The binder, an antibody Fv, covered a patch of strands and adjoining loops on an HTH LytTR-type domain-containing protein from Larkinella. This surface combined aromatic and aliphatic side chains with a positively charged loop. All structures were models, and changes in binding were judged by computation rather than by experiment.

Target sequence: MESTLVTHLSGWGNYTRIHYADGKEKVVCRTLKRALAKTPFSHFIRIHRKTAVNPFFVARIRWPANAQAGSARCIIKGSASPGGQSLTVSRRRIALVRRQFDQYHHVADGHS

Starting Fv: VH: QVQLVQSGAEVKKPGASVKVSCKASGYTFTNYFINWVRQAPGQGLEWMGLIFPGSGLTNYAQKLQGRVTMTTDTSTSTAYMELRSLRSDDTAVYYCARSAFGEDLEYWGQGTLVTVSS VL: DIQMTQSPSSLSASVGDRVTITCKASQNIDESLGWYQQKPGKAPKRLIYSADFLDSGVPSRFSGSGSGTEFTLTISNLQPEDFATYYCQQVYLPSFTFGQGTKLEIK

A model of the two together, with the target as the first chain:
């Protein structure tokens, strides 16, 4: 199974849910931290305590106007959701996530 | 709409086993967890465990490890909870409830009274 | 396991009152907390998910707040139909834990 078809991961204790671009999902008995520690998911970016995204499936990130204005939204490409899927970037991770995405020029502030 | 319909009340003797069913409808059965929760008369809610029908992954409450088995039949969209070696303090209403991954219990079955008496 | 401690265990109030029920977690659970209402002889009904989001069809006089280890359920303008037992539940781990319950009696 190739991780290049995986859009994001959701964590819940000892479980991780793997989300595929075609809308399929798989649940494995592994913490999100353990899943991110190794290939094929080691390049995924953690945007929330319970969420990590494949940066190559991020269409755009909608940043808040300022640090106090709320959380950011990470828009995921995928065939299952017309117009993309919106995932929350936790407030405390906004600065780190912005730095981690600096190297991904295909991701642009506030536009599609 | 989402429905969870449970099997009828049971009366059992100590040492026996009971198997309660929970038939799901109105959603994709293999995409959601089924939880089992019980409530002894006059007492609070006690979580017993969960199962993910798509993969068969289970977690059981530690105090019930070794006595409980949760299974599913995906062809009939039915979940089962079997509790073995019954004791009088297992007398309770048993509920099934659905949860999405990492979420709380939105939909509940009507409950099944299991009475264990000597 | 994560312990959930609910207080008070029971309370009495009058129609129109504002009541607050508290739930404390033995460790940080972020916002991974639900509130349930249970009336005698019925299955529990979810009121609030993710600590402060009202479930569909729940009156706006119900509100939840908190994060981390301390959470509250507030019922404003108490109505006769709010007589029930209320439970909190953590969903931070896939080994769920309920508080012991709070019985709300209407004078």
């Amino acid at each position: 199974m190739e991780s290049t078809l995986v859009t994001h991961l959701s964590g819940w204790g000892n479980y991780t849910r793997i989300h595929y671009a075609d809308g399929k999902e798989k649940v494995v008995c592994r913490t999100l931290k353990r899943a991110l520690a190794k290939t094929p998911f080691s390049h995924f970016i953690r945007i929330h305590r319970k969420t990590a995204v494949n940066p190559f499936f991020v269409a755009r990130i909608r940043w808040p106007a300022n640090a106090q204005a709320g959380s950011a939204r990470c828009i995921i490409k995928g065939s299952a959701s017309p117009g993309g899927q919106s995932l929350t970037v936790s407030r405390r991770r906004i600065a780190l996530v912005r730095r981690q995405f600096d190297q991904y020029h295909h991701v642009a502030d506030g536009h599609s | 709409q989402v429905q969870l319909v449970q099997s009828g009340a049971e009366v059992k003797k100590p040492g026996a086993s009971v198997k309660v069913s929970c038939k799901a409808s109105g959603y994709t059965f293999t995409n959601y967890f089924i939880n089992w929760v019980r409530q002894a008369p006059g007492q609070g809610l006690e979580w017993m465990g969960l199962i993910f029908p798509g993969s068969g992954l289970t977690n059981y409450a530690q105090k019930l490890q070794g006595r409980v088995t949760m299974t599913t039949d995906t062809s009939t969209s039915t979940a089962y909870m079997e509790l073995r070696s019954l004791r009088s303090d297992d007398t309770a209403v048993y509920y099934c409830a659905r949860s999405a991954f990492g979420e709380d219990l939105e939909y509940w079955g009507q409950g099944t009274l299991v009475t264990v008496s000597s | 396991d994560i312990q959930m401690t609910q207080s008070p265990s029971s309370l009495s109030a009058s129609v129109g009152d504002r009541v607050t029920i508290t739930c404390k977690a033995s460790q940080n659970i972020d916002e991974s907390l639900g509130w349930y209402q249970q009336k005698p002889g019925k299955a529990p009904k979810r009121l609030i998910y993710s600590a402060d989001f009202l479930d569909s069809g729940v009156p706006s006089r119900f509100s939840g707040s908190g994060s981390g280890t301390e959470f509250t359920l507030t019922i404003s303008n108490l109505q006769p139909e709010d007589f029930a037992t209320y439970y909190c539940q953590q969903v931070y781990l896939p080994s769920f834990t309920f508080g012991q319950g709070t019985k709300l009696e209407i004078k």

Residues were numbered sequentially along each chain, not by an antibody scheme. In the starting model, VH Phe33, Leu50 and Phe101 and VL Pro94 and Phe96 surrounded target Trp12, while VH Phe52 and Leu57 lay against target Val27. VL Asp30 formed a salt bridge with target Arg49. Each step applied several swaps to the reference, the best design up to that point, beginning with the starting Fv.

Step 1, VH L57H/F101I, gave a large predicted loss. Phe101 in CDR-H3 had lain across target Ser10 to Trp12, Tyr15 to Arg17 and Val27, and Leu57 in CDR-H2 had touched target Tyr15, Val27 and Val28. The variant could not be placed reliably. A branched isoleucine may have covered less than the flat ring, and histidine brought polarity to a hydrophobic spot.

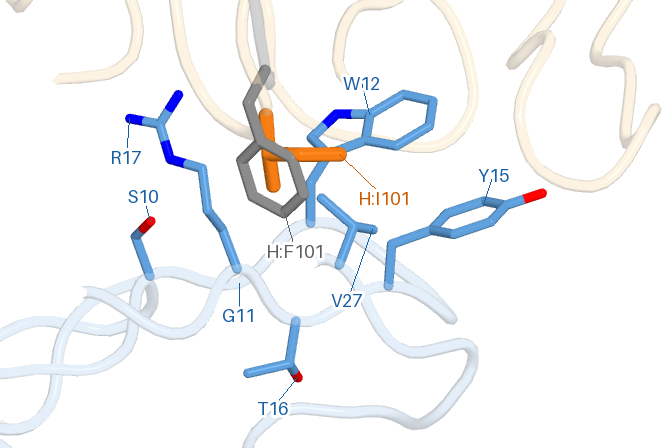
VH F101I beside target Trp12, Tyr15, Arg17 and Val27, with the old side chain in gray, the new one in orange and target residues in blue. The close-ups each come from a single predicted structure, whose polar contacts are dashed; the discussion ignores those that don't recur across predictions.

In step 2, VH G102I with VL D30G was predicted to destabilize the complex strongly. Gly102 had only grazed target Trp12, and Asp30 in CDR-L1 had paired with target Arg49. No dependable binding mode emerged. Isoleucine may have crowded or stiffened CDR-H3, while glycine at VL 30 could not form a salt bridge.

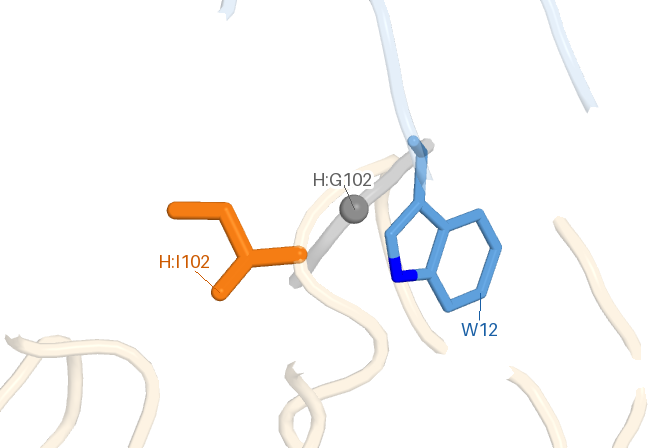
VH G102I near target Trp12, overlaid on the reference pose.

Step 3 combined VH L57K with VL D30G and produced a poorer predicted binder, again of uncertain orientation. It removed the same partner of target Arg49 and put a charge where leucine had met target Tyr15, Val27 and Val28. The milder loss than in step 2 suggested that, alongside D30G, L57K was less disruptive than G102I.

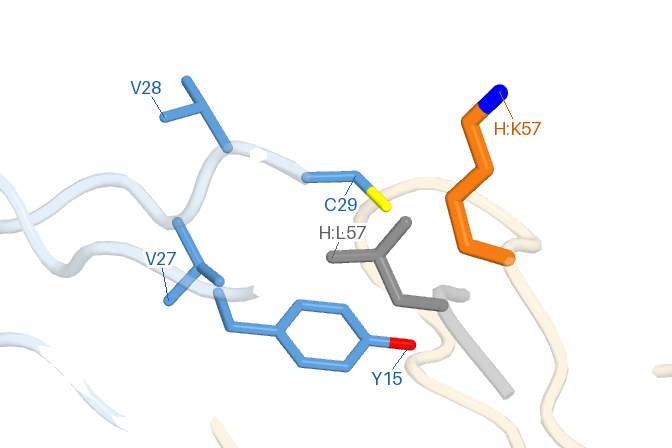
VH L57K with target Tyr15, Val27, Val28 and Cys29.

VH F101L with VL Y92L, in step 4, brought a large predicted loss. Tyr92 in CDR-L3 had made only marginal contact with target Trp12 and Gly13, so losing the broadly engaged Phe101 ring seemed the likelier cause. The model offered no trustworthy arrangement in which to check this.

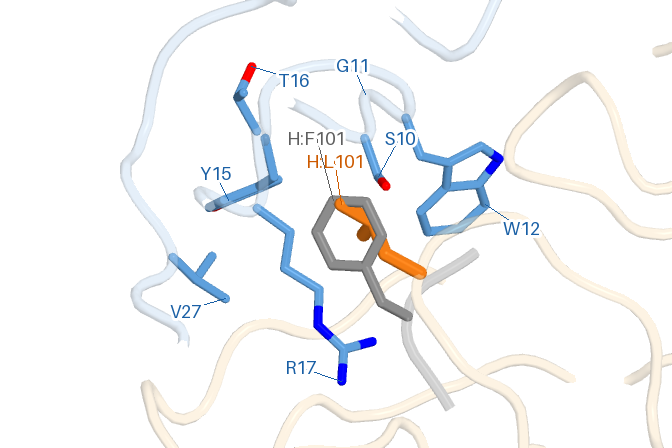
VH F101L against target Ser10 to Trp12, Tyr15 to Arg17 and Val27.

Step 5 introduced VH F33M/F101D and VL D30Y/P94V, yielding a much poorer predicted binder. VH Phe33 in CDR-H1 and VL Pro94 in CDR-L3 had both rested on target Trp12 and Tyr15. The swaps also removed the acid facing target Arg49 and placed a carboxylate in the largely nonpolar site of Phe101. With the complex unresolved, their effects could not be separated.

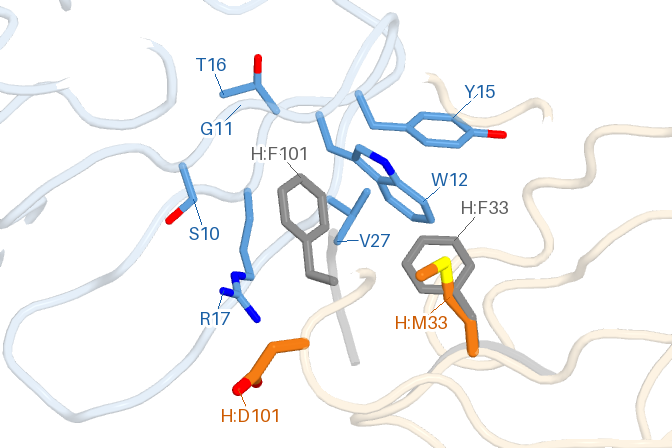
VH F101D/F33M near target Trp12, Tyr15, Arg17 and Val27, overlaid on the reference pose.

In step 6, VH L50I/F101Y was predicted to destabilize the complex severely, although both swaps were conservative. Leu50 in CDR-H2 had leaned on target Trp12, which Phe101 also touched. Isoleucine's branching or tyrosine's added hydroxyl may have disturbed a close fit, but no reliable model was available to distinguish them.

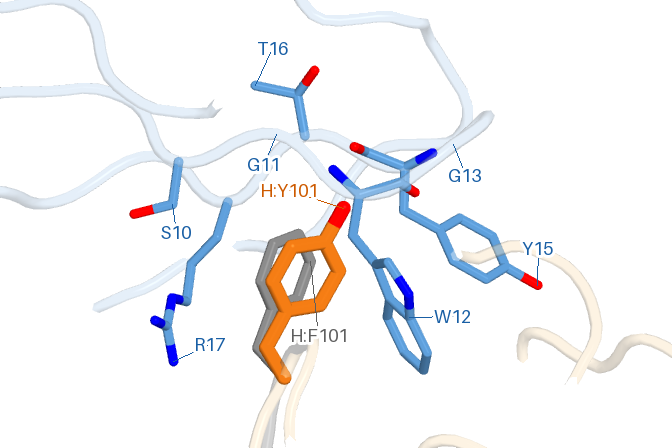
VH F101Y near target Ser10 to Gly13 and Tyr15 to Arg17, overlaid on the reference pose.

A large predicted loss followed VH F33S/F52Y in step 7. Phe33 had covered parts of target Trp12 and Tyr15, which a small, polar serine could hardly replace. At VH 52, tyrosine kept the ring that had met target Val27 and added a hydroxyl. The first swap looked more damaging, though the variant's placement remained uncertain.

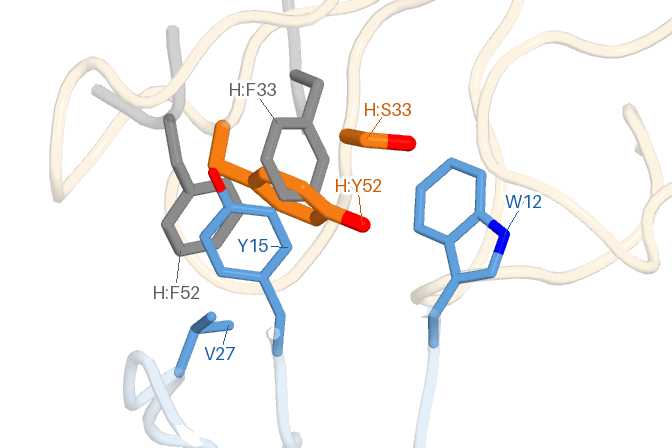
VH F52Y/F33S with target Trp12, Tyr15 and Val27.

Step 8, VL N28E/Y92D/L93K/F96S, gave a predicted gain and became the reference. Where Tyr92 had only brushed the target, Asp92 formed salt bridges with target Arg49 and Lys50 and a backbone hydrogen bond to Lys50. Glu28 came just within reach of target Arg49, Lys93 remained peripheral to target Trp12, and Ser96 gave up the packing of Phe96 on that tryptophan. Hydrogen bonds also appeared from VH Asn59 to target Asn14 and from VL Ser32 to target Lys50. Matching an acid to the basic loop was the most plausible source of the gain, although no swap was tested alone.

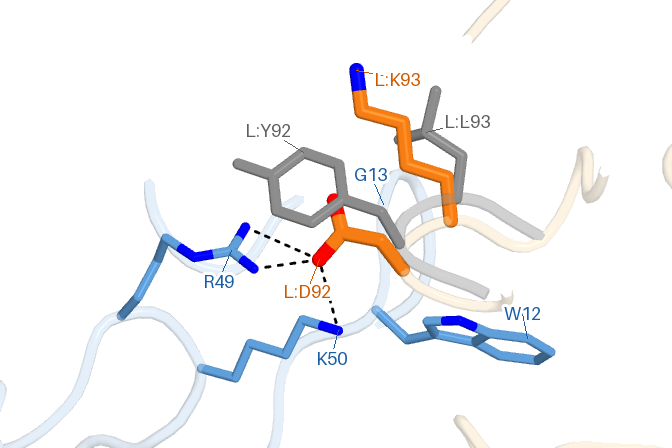
VL Y92D/L93K with target Trp12, Gly13, Arg49 and Lys50.

In step 9, VH F33I/F52L/F101M with VL D92Y made a far poorer predicted binder. Aliphatic side chains replaced the rings on target Trp12, Tyr15 and Val27, and the acid serving target Arg49 and Lys50 was removed. The variant had no well-defined position on the target, so retaining hydrophobicity had apparently not been enough.

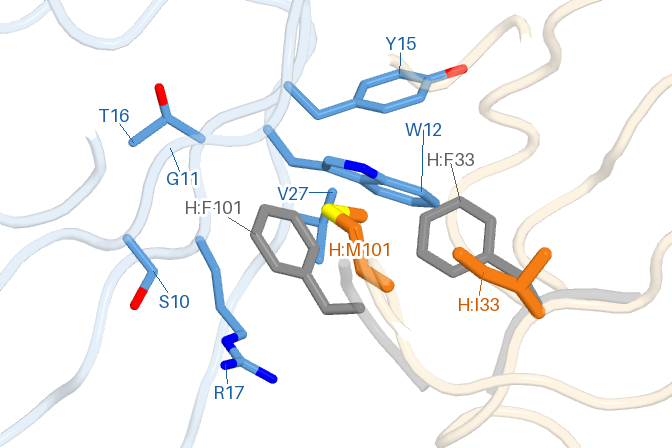
VH F101M/F33I near target Trp12, Tyr15, Arg17 and Val27, overlaid on the reference pose.

Step 10 paired VH F101I with VL V91L, and the predicted loss was large. Val91 in CDR-L3 had made a backbone hydrogen bond with target Trp12. Leucine could in principle keep such a bond, which pointed to the missing Phe101 ring, but crowding could not be excluded without a credible model of the complex.

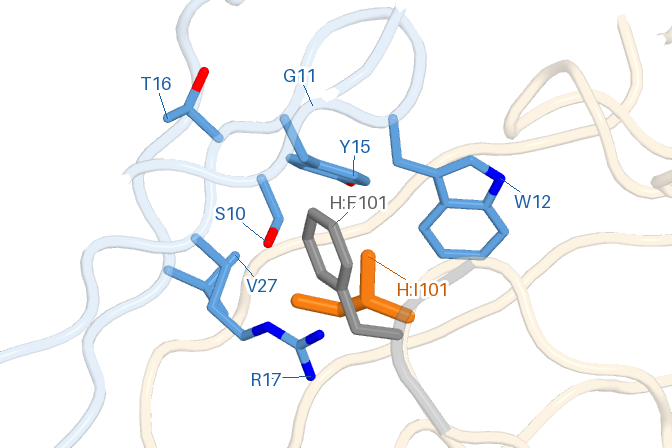
VH F101I near target Trp12, Tyr15, Arg17 and Val27, overlaid on the reference pose.

VH L57K with VL D92Y, in step 11, was predicted to destabilize the complex. Lys57 kept contact with target Tyr15 but exchanged Val27 for Cys29. Tyr92 packed against and hydrogen-bonded to target Arg49, in place of the aspartate's salt bridges to Arg49 and Lys50. VL Pro94 gained contact with target Gly13, but the hydrogen bonds from VH Thr58 to target Tyr15 and from VL Ser32 to target Lys50 disappeared. A neutral ring seemed an incomplete substitute for the acid, though Lys57 may have contributed.

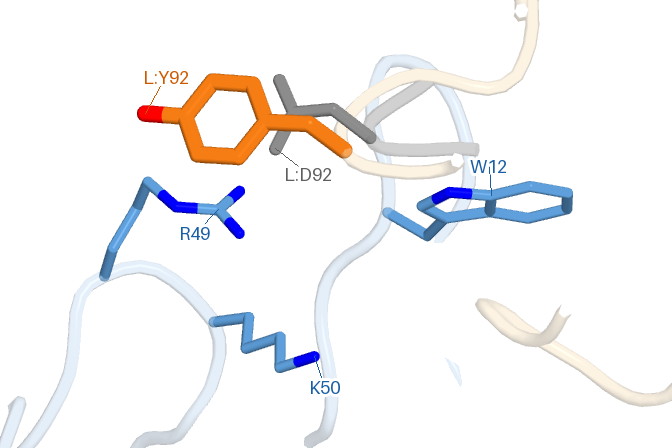
VL D92Y with target Trp12, Arg49 and Lys50.

Step 12, VH L50F/T58V/N59I with VL D30E, resulted in a large predicted loss and no settled binding mode. Asn59 in CDR-H2 had hydrogen-bonded to target Asn14 and Tyr15, which an isoleucine side chain could not do, and the Thr58 backbone had bonded to Tyr15. Phenylalanine added bulk beside target Trp12, while glutamate lengthened the acid facing target Arg49. Any of these might have upset the fit.

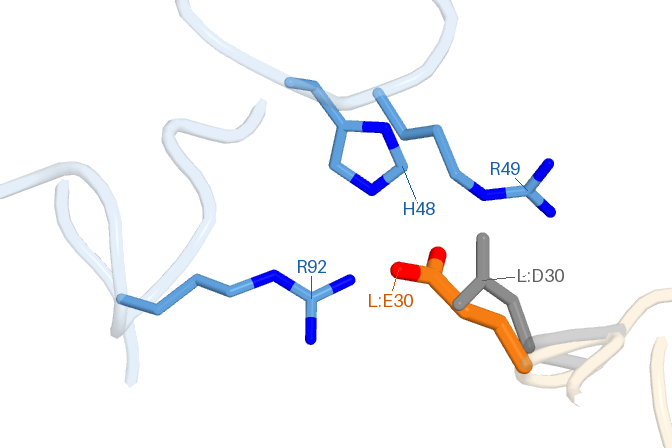
VL D30E near target His48, Arg49 and Arg92, overlaid on the reference pose.

In step 13, VH F33G/N59L with VL K93R/P94L was a much poorer predicted binder, and its contacts could not be assigned. Phe33, Asn59 and Pro94 had all touched target Tyr15, whereas Lys93 had merely skimmed target Trp12. The swaps removed a ring, a hydrogen-bonding amide and proline's backbone constraint together, probably undoing the enclosure of the two target aromatics.

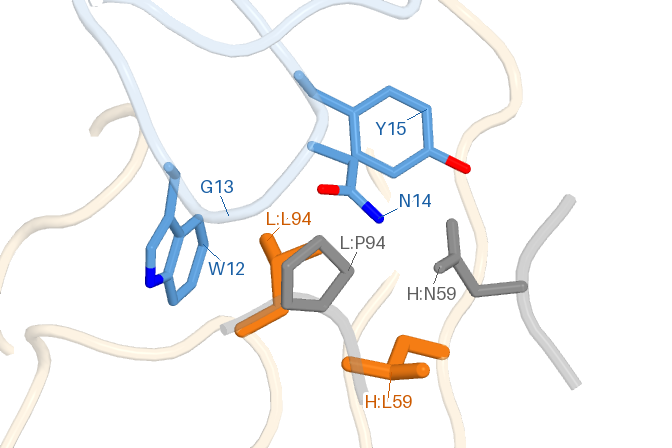
VL P94L and VH N59L with target Trp12, Gly13, Asn14 and Tyr15.

Step 14 combined VH L57W with VL S96M and was predicted to stabilize the complex, so it replaced the reference. Leu57 had reached target Tyr15 and Val27, and the larger indole extended over Val28 and Cys29 as well. Met96 restored the packing on target Trp12 that serine had lacked. VL Pro94 also met target Gly13. The added nonpolar contact apparently outweighed the loss of the backbone hydrogen bond from VH Thr58 to target Tyr15.

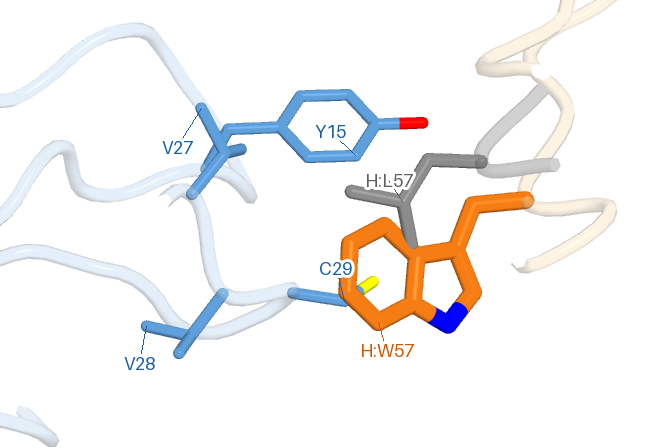
VH L57W with target Tyr15, Val27, Val28 and Cys29.

VH W57L with VL K93S, in step 15, led to a predicted loss. Leucine retained target Tyr15 and Cys29 but let go of Val27 and Val28. Ser93 only skirted target Trp12, and it removed a positive charge that had sat close to target Arg49. Because that relief should have been favorable, the smaller side chain at VH 57 was the likelier cause.

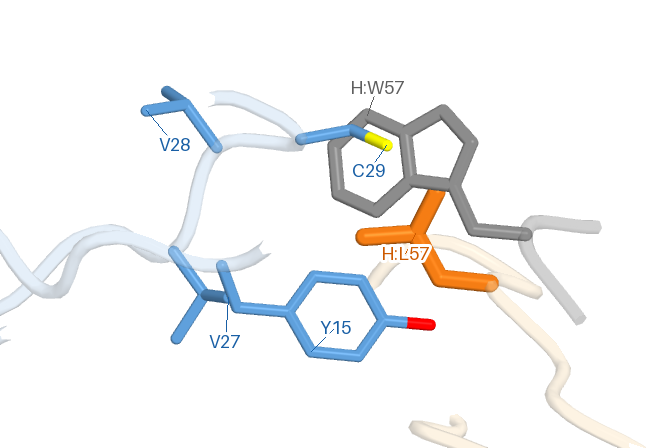
VH W57L with target Tyr15, Val27, Val28 and Cys29.

Step 16, VH F52W with VL E28N, produced a better predicted binder and was carried forward. Trp52 rested on target Val27 as phenylalanine had, and Asn28 stayed at the fringe of target Arg49 as glutamate had. The unchanged contacts did not explain the gain.

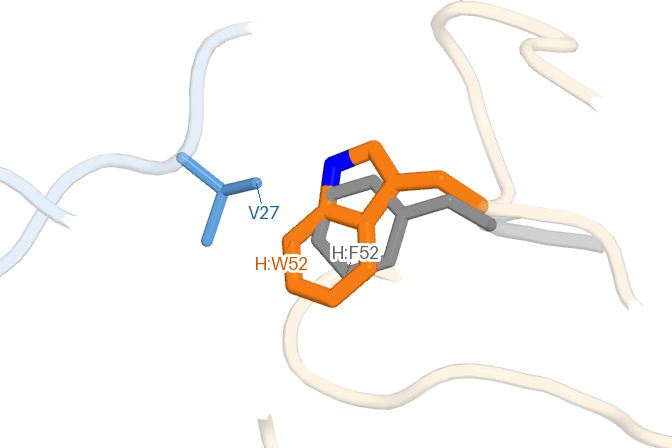
VH F52W beside target Val27.

The design from step 16 was the best overall, with a confidently modelled interface and a large predicted gain over the start. It differed from the starting Fv by VH F52W/L57W and VL Y92D/L93K/F96M.

Final Fv: VH: QVQLVQSGAEVKKPGASVKVSCKASGYTFTNYFINWVRQAPGQGLEWMGLIWPGSGWTNYAQKLQGRVTMTTDTSTSTAYMELRSLRSDDTAVYYCARSAFGEDLEYWGQGTLVTVSS VL: DIQMTQSPSSLSASVGDRVTITCKASQNIDESLGWYQQKPGKAPKRLIYSADFLDSGVPSRFSGSGSGTEFTLTISNLQPEDFATYYCQQVDKPSMTFGQGTKLEIK

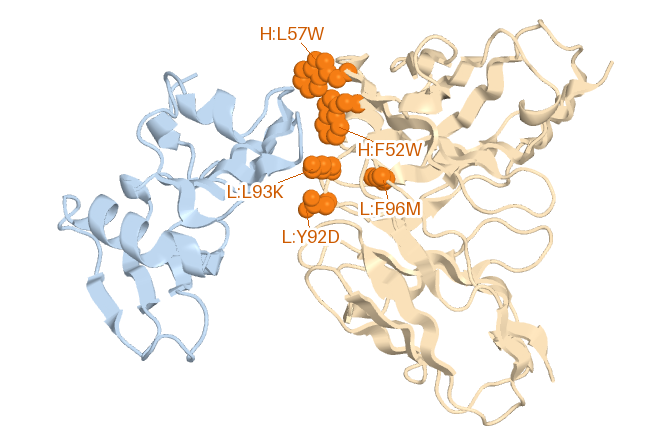
The whole final complex, with the target in pale blue, the Fv in pale orange and side chains that differ from the start as orange spheres.

Because swaps always came in groups, the preferences at single positions remained inferences. The predictions favored a close, nonpolar enclosure of target Trp12 and Tyr15, built from VH Phe33, Leu50 and Phe101 and VL Pro94 and Met96. Every variant that replaced Phe101 or Phe33 showed a large predicted loss, even with tyrosine at VH 101 or other hydrophobic residues at either position. Over target Val27 to Cys29, the models favored broad aromatic side chains, with tryptophan at VH 57 better supported than tryptophan at VH 52.

At the polar margins, the predictions favored aspartates at VL 30 and 92 facing target Arg49, the latter also reaching Lys50, and an asparagine at VH 59 for target Asn14 and Tyr15. They argued against removing those acids or that amide, placing histidine or lysine at VH 57, adding bulk at VH Gly102, or reshaping the side chains at VH 33, 50 and 101 and VL 94 around target Trp12.